# Side-chain replacements in a minibinder against Hfq

The target was the RNA-binding protein Hfq from Pseudomonadota.

Target sequence: MSAKGQMLQDPFLNILRKEHVPVSIYLVNGIKLQGQIESFDQYVVLLKNTVTQMVYKHAISTVVPARPVQVPHEHPAPAAGTAEI

Starting binder sequence: SPPYYILYMFNPEFFRKNIEMLLDVASDVLKTYIDFMSKEEREMIKRAEKERDKEAYRKLVEELIERLEKEGDEEYVYFIEDLRFLLYMFEHQ

All structures and effects on binding described here were computed, and are plausible estimates rather than measurements.

## Trial 1

The starting design served as the current lead and received Pro2Gln/Tyr8Trp/Glu81Thr. In the binder's loops, Pro2 had rested on Hfq Gln70, and Tyr8 on Hfq Leu8, Gln9 and Phe12. Glu81, in helix 5, had no stable partner on the target.

The variant was predicted to bind far more weakly, and it could not be placed reliably on Hfq. The larger indole may have fitted poorly in the tyrosine's site, although that replacement was not tested alone.

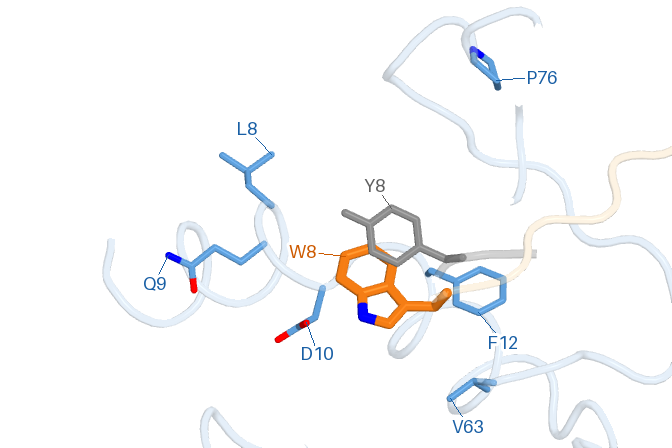
Tyr8Trp, with the old side chain in gray, the new one in orange, and Hfq residues including Leu8, Gln9 and Phe12 in blue. Throughout, dashed lines are the polar contacts of just the one model drawn; some don't hold up in repeat predictions, and the text doesn't count them.

## Trial 2

Tyr5Thr/Ile6Met altered strand 1 and the following loop. Tyr5 had paired its backbone with Hfq Val69 and leaned on Hfq Val71, while Ile6 had only grazed the target.

In the prediction, the pair seemed to matter little for binding, and the lead was kept. Thr5 held no steady contact and binder Pro2 left Hfq Gln70, but Met6 settled against Hfq Pro65. This new packing may have offset the losses.

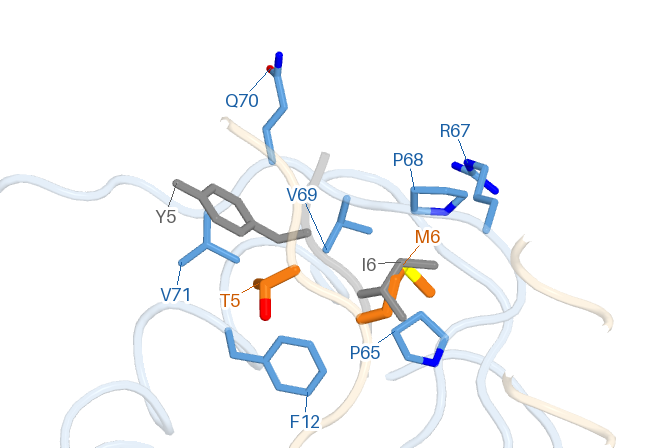
Tyr5Thr/Ile6Met beside Hfq Pro65, Val69 and Val71.

## Trial 3

Tyr5His/Leu7Val/Tyr78Val again replaced the tyrosine beside Hfq Val69 and Val71. Loop residue Leu7 had brushed Hfq Phe12 and Thr62 through Val64, and Tyr78 in helix 5 had brushed Hfq His73.

These replacements were expected to leave the complex about as strong, and were not adopted. His5 lay against Hfq Leu8 and Val71, and Val7 against Hfq Phe12, perhaps compensating for the lost backbone pairing at binder position 5 and the lost contact of binder Pro2.

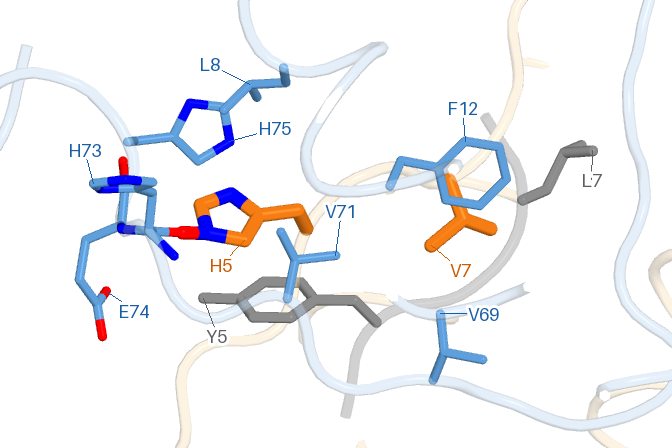
Tyr5His/Leu7Val near Hfq Leu8, Phe12 and Val71, with the old binder laid onto the new pose.

## Trial 4

Leu7His/Phe15Tyr made the fringe of the interface more polar. Leu7 had skimmed the surface around Hfq Phe12 and Val63, and Phe15, in helix 1, had just reached Hfq Ser61 and Thr62.

Had the pair been adopted, the target was predicted to be held more weakly. No dependable arrangement emerged. Partly burying polar groups without partners is costly, but such light contacts did not establish the cause.

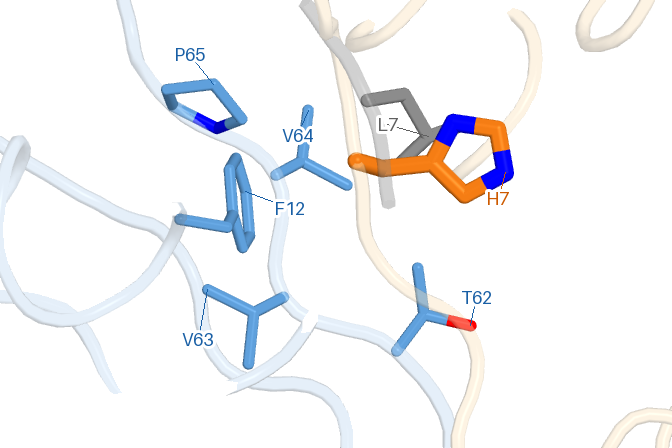
Leu7His near Hfq Phe12, Thr62, Val63 and Val64.

## Trial 5

Phe15His/Val25His/Tyr78Ser changed two peripheral aromatic residues along with Val25, which had sat in helix 2 against Hfq Tyr26 and Thr62.

This binder was computed to bind far more weakly than the current lead, with no well-defined position on the target. A larger, polar imidazole plausibly did not suit the valine's space, though the other replacements may have contributed.

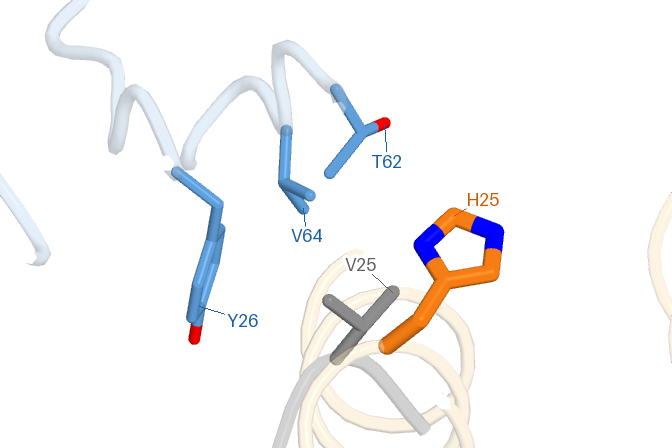
Val25His near Hfq Tyr26, Thr62 and Val64, with the variant laid onto the earlier design's pose.

## Trial 6

Leu7Val/Asp24Leu shortened the lightly engaged loop leucine and removed a charge from helix 2. Asp24 had lain against Hfq Tyr26 and hydrogen-bonded to it through the binder backbone.

The combination appeared to hurt predicted binding and left the docking uncertain. Because Leu7Val had been tolerated among the replacements of trial 3, Asp24Leu was the likelier cause, perhaps by disturbing the fit around Hfq Tyr26.

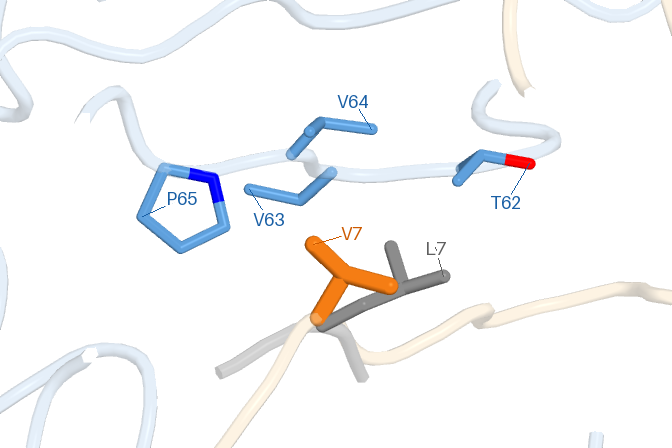
Leu7Val beside Hfq Thr62, Val63, Val64 and Pro65.

## Trial 7

Tyr78Leu/Glu81Thr was confined to helix 5. Tyr78 had made only glancing contact with Hfq His73, and Glu81 had no lasting contact.

The pair was expected to weaken the complex. No trustworthy structure resulted, and the sparse original contacts did not explain the loss.

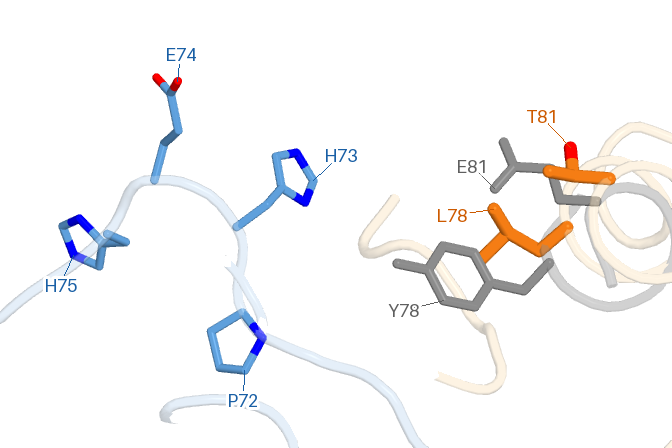
Tyr78Leu/Glu81Thr near Hfq Pro72, His73, Glu74 and His75.

## Trial 8

Pro3Tyr/Ile6Gly replaced a strand 1 proline that had scarcely reached Hfq Gln70, and a loop isoleucine loosely neighboring Hfq Phe12, Pro65, Arg67 and Pro68.

With these replacements, the target was predicted to be held more tightly, and the variant became the current lead. Tyr3 paired its backbone with Hfq Val71 and rested on Hfq His73, while Gly6 made little contact. Binder Phe10 gained contact with Hfq Lys57, and binder Asn11 hydrogen-bonded to the backbone of Hfq Ile60. Proline lacks an amide hydrogen, so its removal may have extended strand pairing, while glycine may have relaxed the loop. Their contributions were not separated.

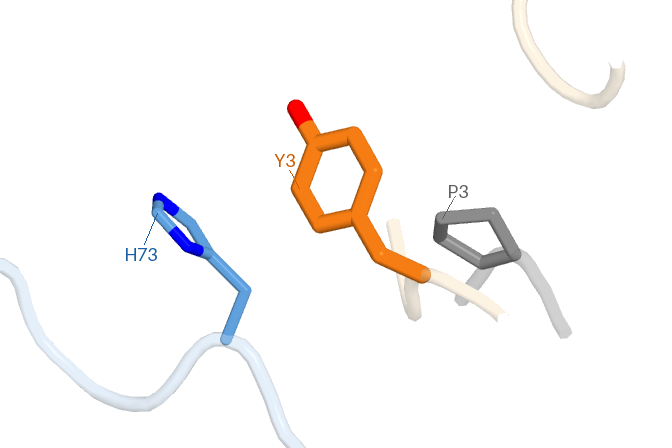
Pro3Tyr beside Hfq His73.

## Trial 9

Asp28Asn/Tyr78Ile/Glu81Asn was made on the new lead. There, Asp28 in helix 2 had hydrogen-bonded to Hfq Ser24 and Tyr26, formed a salt bridge with Hfq Lys32 and touched Hfq Val64. Tyr78 had leaned on Hfq Lys4, and Glu81 had hydrogen-bonded to the backbone of Hfq Ala3 and Lys4.

The variant was predicted to bind far more weakly, and its placement was unresolved. Neutral asparagine cannot preserve a salt bridge, which offered one explanation, but the helix 5 contacts were also at risk.

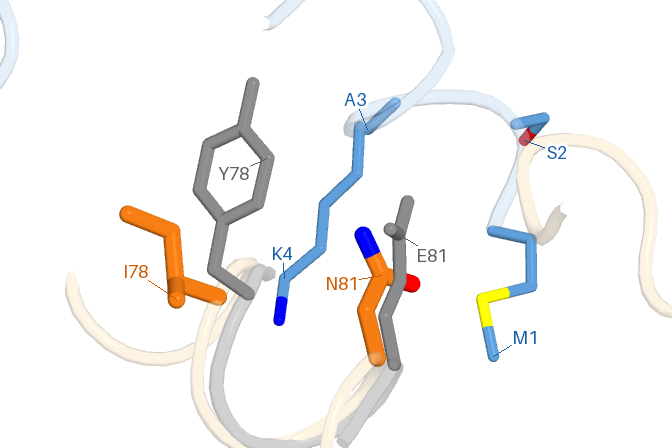
Tyr78Ile/Glu81Asn near Hfq Ala3 and Lys4, with the variant laid onto the earlier design's pose.

## Trial 10

Val25Met/Glu81Ala lengthened the side chain adjoining Hfq Tyr26 and removed the carboxylate that had bonded to the backbone of Hfq Ala3 and Lys4.

In the model, this seemed to hurt binding severely, leaving no credible docking. Methionine, like histidine earlier, may have crowded position 25, although losing the glutamate's hydrogen bonds could also have mattered.

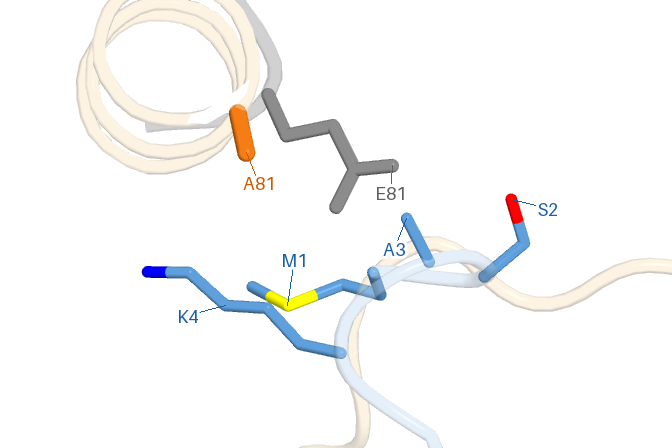
Glu81Ala near Hfq Met1 through Lys4, with the variant superposed on the earlier design's pose.

## Trial 11

Met9Thr/Asn11Thr/Asp28Trp affected both the loop and helix 2. Met9 had touched Hfq Thr62, Asn11 had hydrogen-bonded to the backbone of Hfq Ile60 and Ser61, and Asp28 had linked Hfq Ser24, Tyr26 and Lys32.

The set was expected to weaken the complex greatly, and new contacts could not be assigned. Tryptophan placed a bulky, uncharged ring at a compact polar site, a likely liability even without the loop changes.

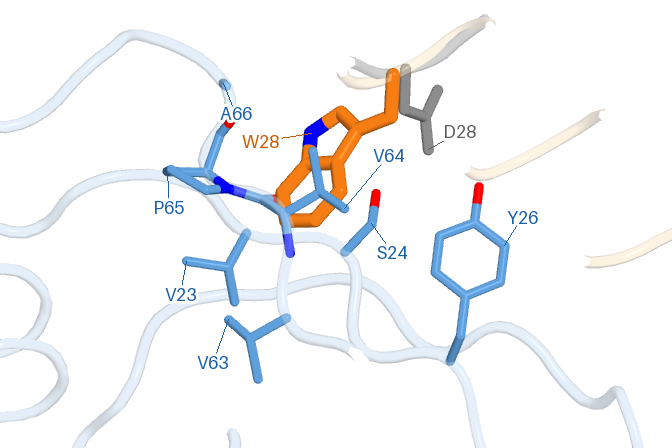
Asp28Trp near Hfq Ser24, Tyr26 and Val64, with the variant laid onto the earlier design's pose.

## Trial 12

Phe10Trp/Thr32Trp enlarged two well-engaged residues. Loop residue Phe10 had nestled among Hfq Gln9, Leu13, Lys57, Ile60 and Val63, its backbone paired with Hfq Ser61. Thr32, in helix 2, had hydrogen-bonded to the backbone of Hfq Pro65 and lain along Hfq Ala66 through Pro68.

Had both been adopted, the predicted hold on Hfq would have been far weaker. No clear binding mode remained, possibly because one or both sites lacked room for an indole.

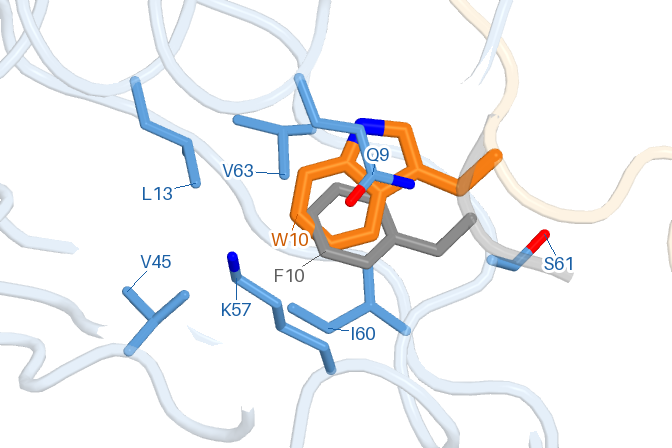
Phe10Trp among Hfq Gln9, Leu13, Lys57, Ile60 and Val63.

## Trial 13

Tyr4Arg/Val25Ile/Glu81Leu removed a strand 1 ring that had rested on Hfq Pro68 and Gln70, with a hydrogen bond from that residue to the latter. Val25 had adjoined Hfq Tyr26, and Glu81 the target's N-terminal backbone.

This binder was computed to bind far more weakly and had no reliable orientation. Lost ring packing, crowding at position 25 and leucine's inability to make side-chain hydrogen bonds were all possible causes.

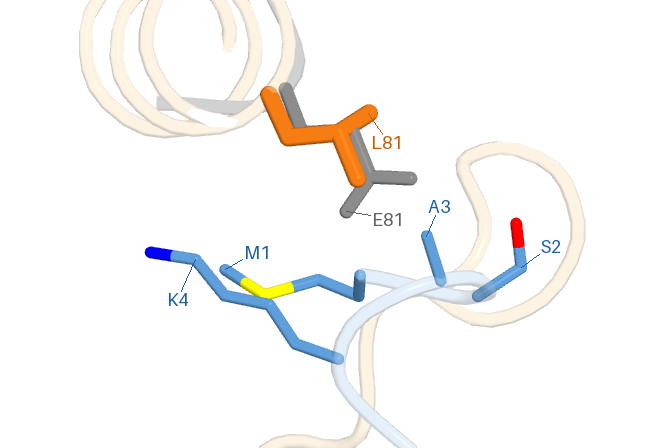
Glu81Leu near Hfq Ala3 and Lys4, with the variant superposed on the earlier design's pose.

## Trial 14

Asp28Glu/Thr32Phe lengthened the acid facing Hfq Ser24, Tyr26 and Lys32, and removed the hydroxyl bonded to the backbone of Hfq Pro65.

The pair appeared to damage predicted binding greatly, and the geometry became uncertain. Keeping the charge was therefore not sufficient in this combination. Glutamate may have overreached its partners, or phenylalanine may have been too large for the threonine's site.

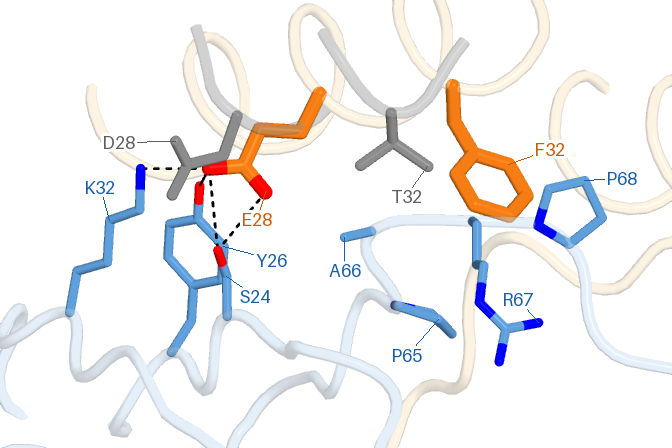
Asp28Glu/Thr32Phe near Hfq Ser24, Tyr26, Lys32 and Pro65.

## Trial 15

Phe15Leu/Glu20Asn/Asp73Lys lay largely outside the interface. Phe15 had grazed Hfq Ser61 and Thr62, while Glu20 in helix 2 and Asp73 in a loop had no consistent target contact.

The set was expected to strengthen the complex and was carried forward as the current lead. The new residues were no more engaged than the old ones, but binder Asn11 gained hydrogen bonds to the backbone of Hfq His58 and Ile60, and binder Thr32 settled onto Hfq Pro65. The benefit was presumably indirect and could not be assigned to one replacement.

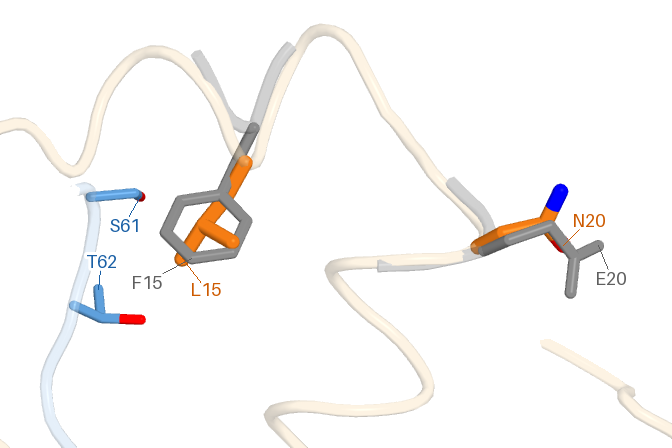
Phe15Leu/Glu20Asn, shown with Hfq Ser61 and Thr62.

## Trial 16

Tyr3Glu/Val29Lys introduced charges where Tyr3 had met Hfq His73 and where Val29, in helix 2, had met Hfq Val64.

Had the pair been kept, the target was predicted to be held far more weakly. Glu3 paired its backbone with Hfq Val71 but lacked the histidine contact, and Lys29 only skimmed Hfq Val64 and Pro65. Binder Asn11 lost its bonds to Hfq His58 and Ile60, although binder Leu7, Phe14 and Met21 gained packing. Charged side chains were probably poor substitutes for the aromatic or nonpolar contact at one or both sites.

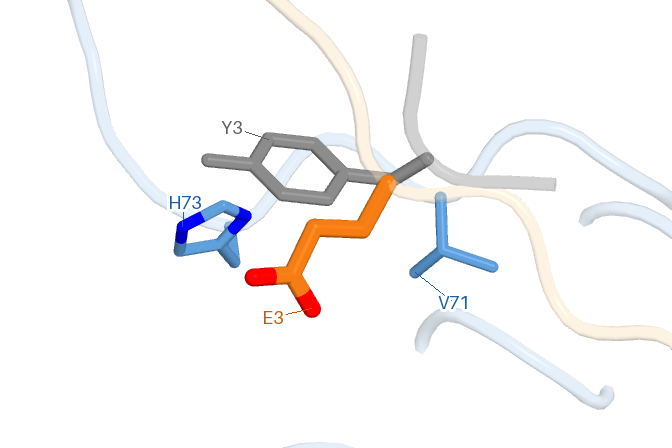
Tyr3Glu beside Hfq Val71 and His73.

## Trial 17

Asn20Glu/Phe85Ile restored the original glutamate in helix 2 and replaced a ring in helix 5. Neither old residue had steadily touched Hfq.

The variant was predicted to bind more strongly and became the current lead. Neither new residue engaged the target. Binder Pro2 regained Hfq Gln70 and binder Val25 regained Hfq Thr62, whereas binder Leu7 left that threonine and binder Asn11 lost the bonds gained in trial 15. These mixed shifts did not explain the improvement.

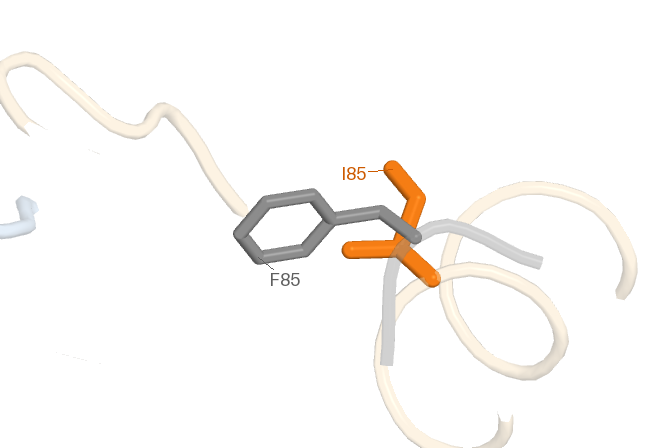
Phe85Ile, with no Hfq residue close enough to be drawn.

## Trial 18

Gly6Ala/Tyr8Phe added a methyl group and removed a hydroxyl in the binder loop. Gly6 had lightly touched Hfq Val64 and Pro65. Tyr8 had lain against Hfq Leu8, Gln9 and Phe12, hydrogen-bonding to the backbone of that glutamine and pairing backbones with Hfq Val63.

The pair seemed to hurt modelled binding and was not retained. Ala6 remained marginal. Phe8 kept the backbone pairing and touched Hfq Phe12 and Val69, but lost Hfq Leu8 and Gln9, while binder Tyr5 lost Hfq Phe12. The hydroxyl may have positioned the ring, although alanine could also have shifted the loop.

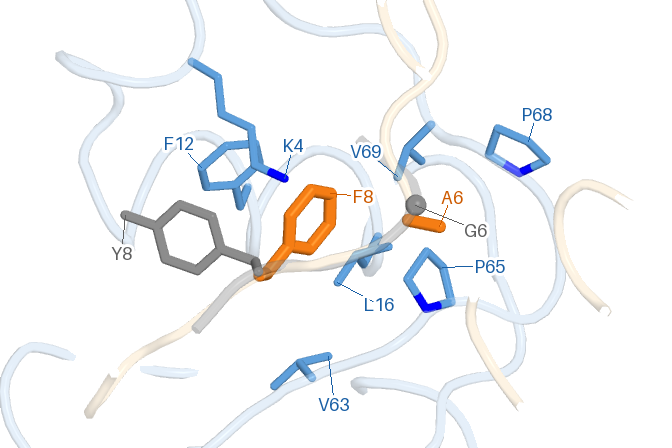
Gly6Ala/Tyr8Phe near Hfq Phe12, Val63, Pro65 and Val69.

## The final design and the preferences of Hfq

The trial 17 variant ranked highest, with predicted binding far stronger than that of the start. It carried Pro3Tyr/Ile6Gly/Phe15Leu/Asp73Lys/Phe85Ile.

Final binder sequence: SPYYYGLYMFNPEFLRKNIEMLLDVASDVLKTYIDFMSKEEREMIKRAEKERDKEAYRKLVEELIERLEKEGKEEYVYFIEDLRILLYMFEHQ

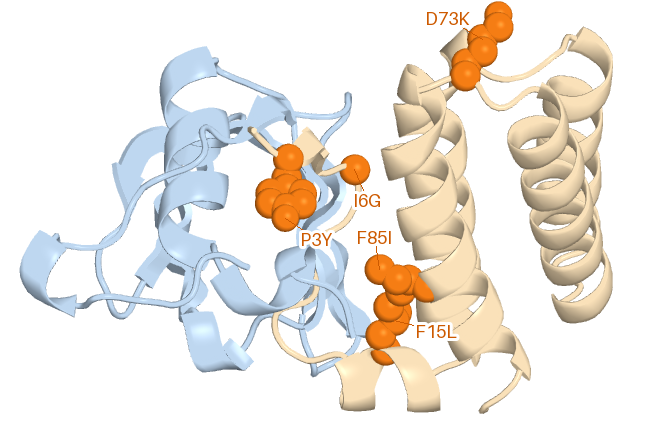
The final complex, with Hfq in pale blue, the binder in pale orange and side chains that differ from the start as orange spheres.

The predictions favored a binder strand paired with Hfq Val69 and Val71, bearing tyrosines at positions 3 to 5 and followed by glycine, although position 5 tolerated alternatives in the starting design. In the loop, they favored Tyr8, offering both a ring and a hydroxyl, and Phe10, fitted among Hfq Leu13, Ile60 and Val63. Along helix 2, they favored compact side chains: Asp24 and Val25 beside Hfq Tyr26, Asp28 for Hfq Ser24, Tyr26 and Lys32, Val29 on Hfq Val64, and Thr32 at the backbone of Hfq Pro65. Binder Asp82 added a salt bridge with Hfq Lys4 but was never varied.

The predictions disfavored variants with extra bulk at binder positions 8, 10, 25, 28 or 32, charges at 3 and 29, or any tested replacement of Glu81. Because every trial combined replacements, these preferences for individual positions remained inferences.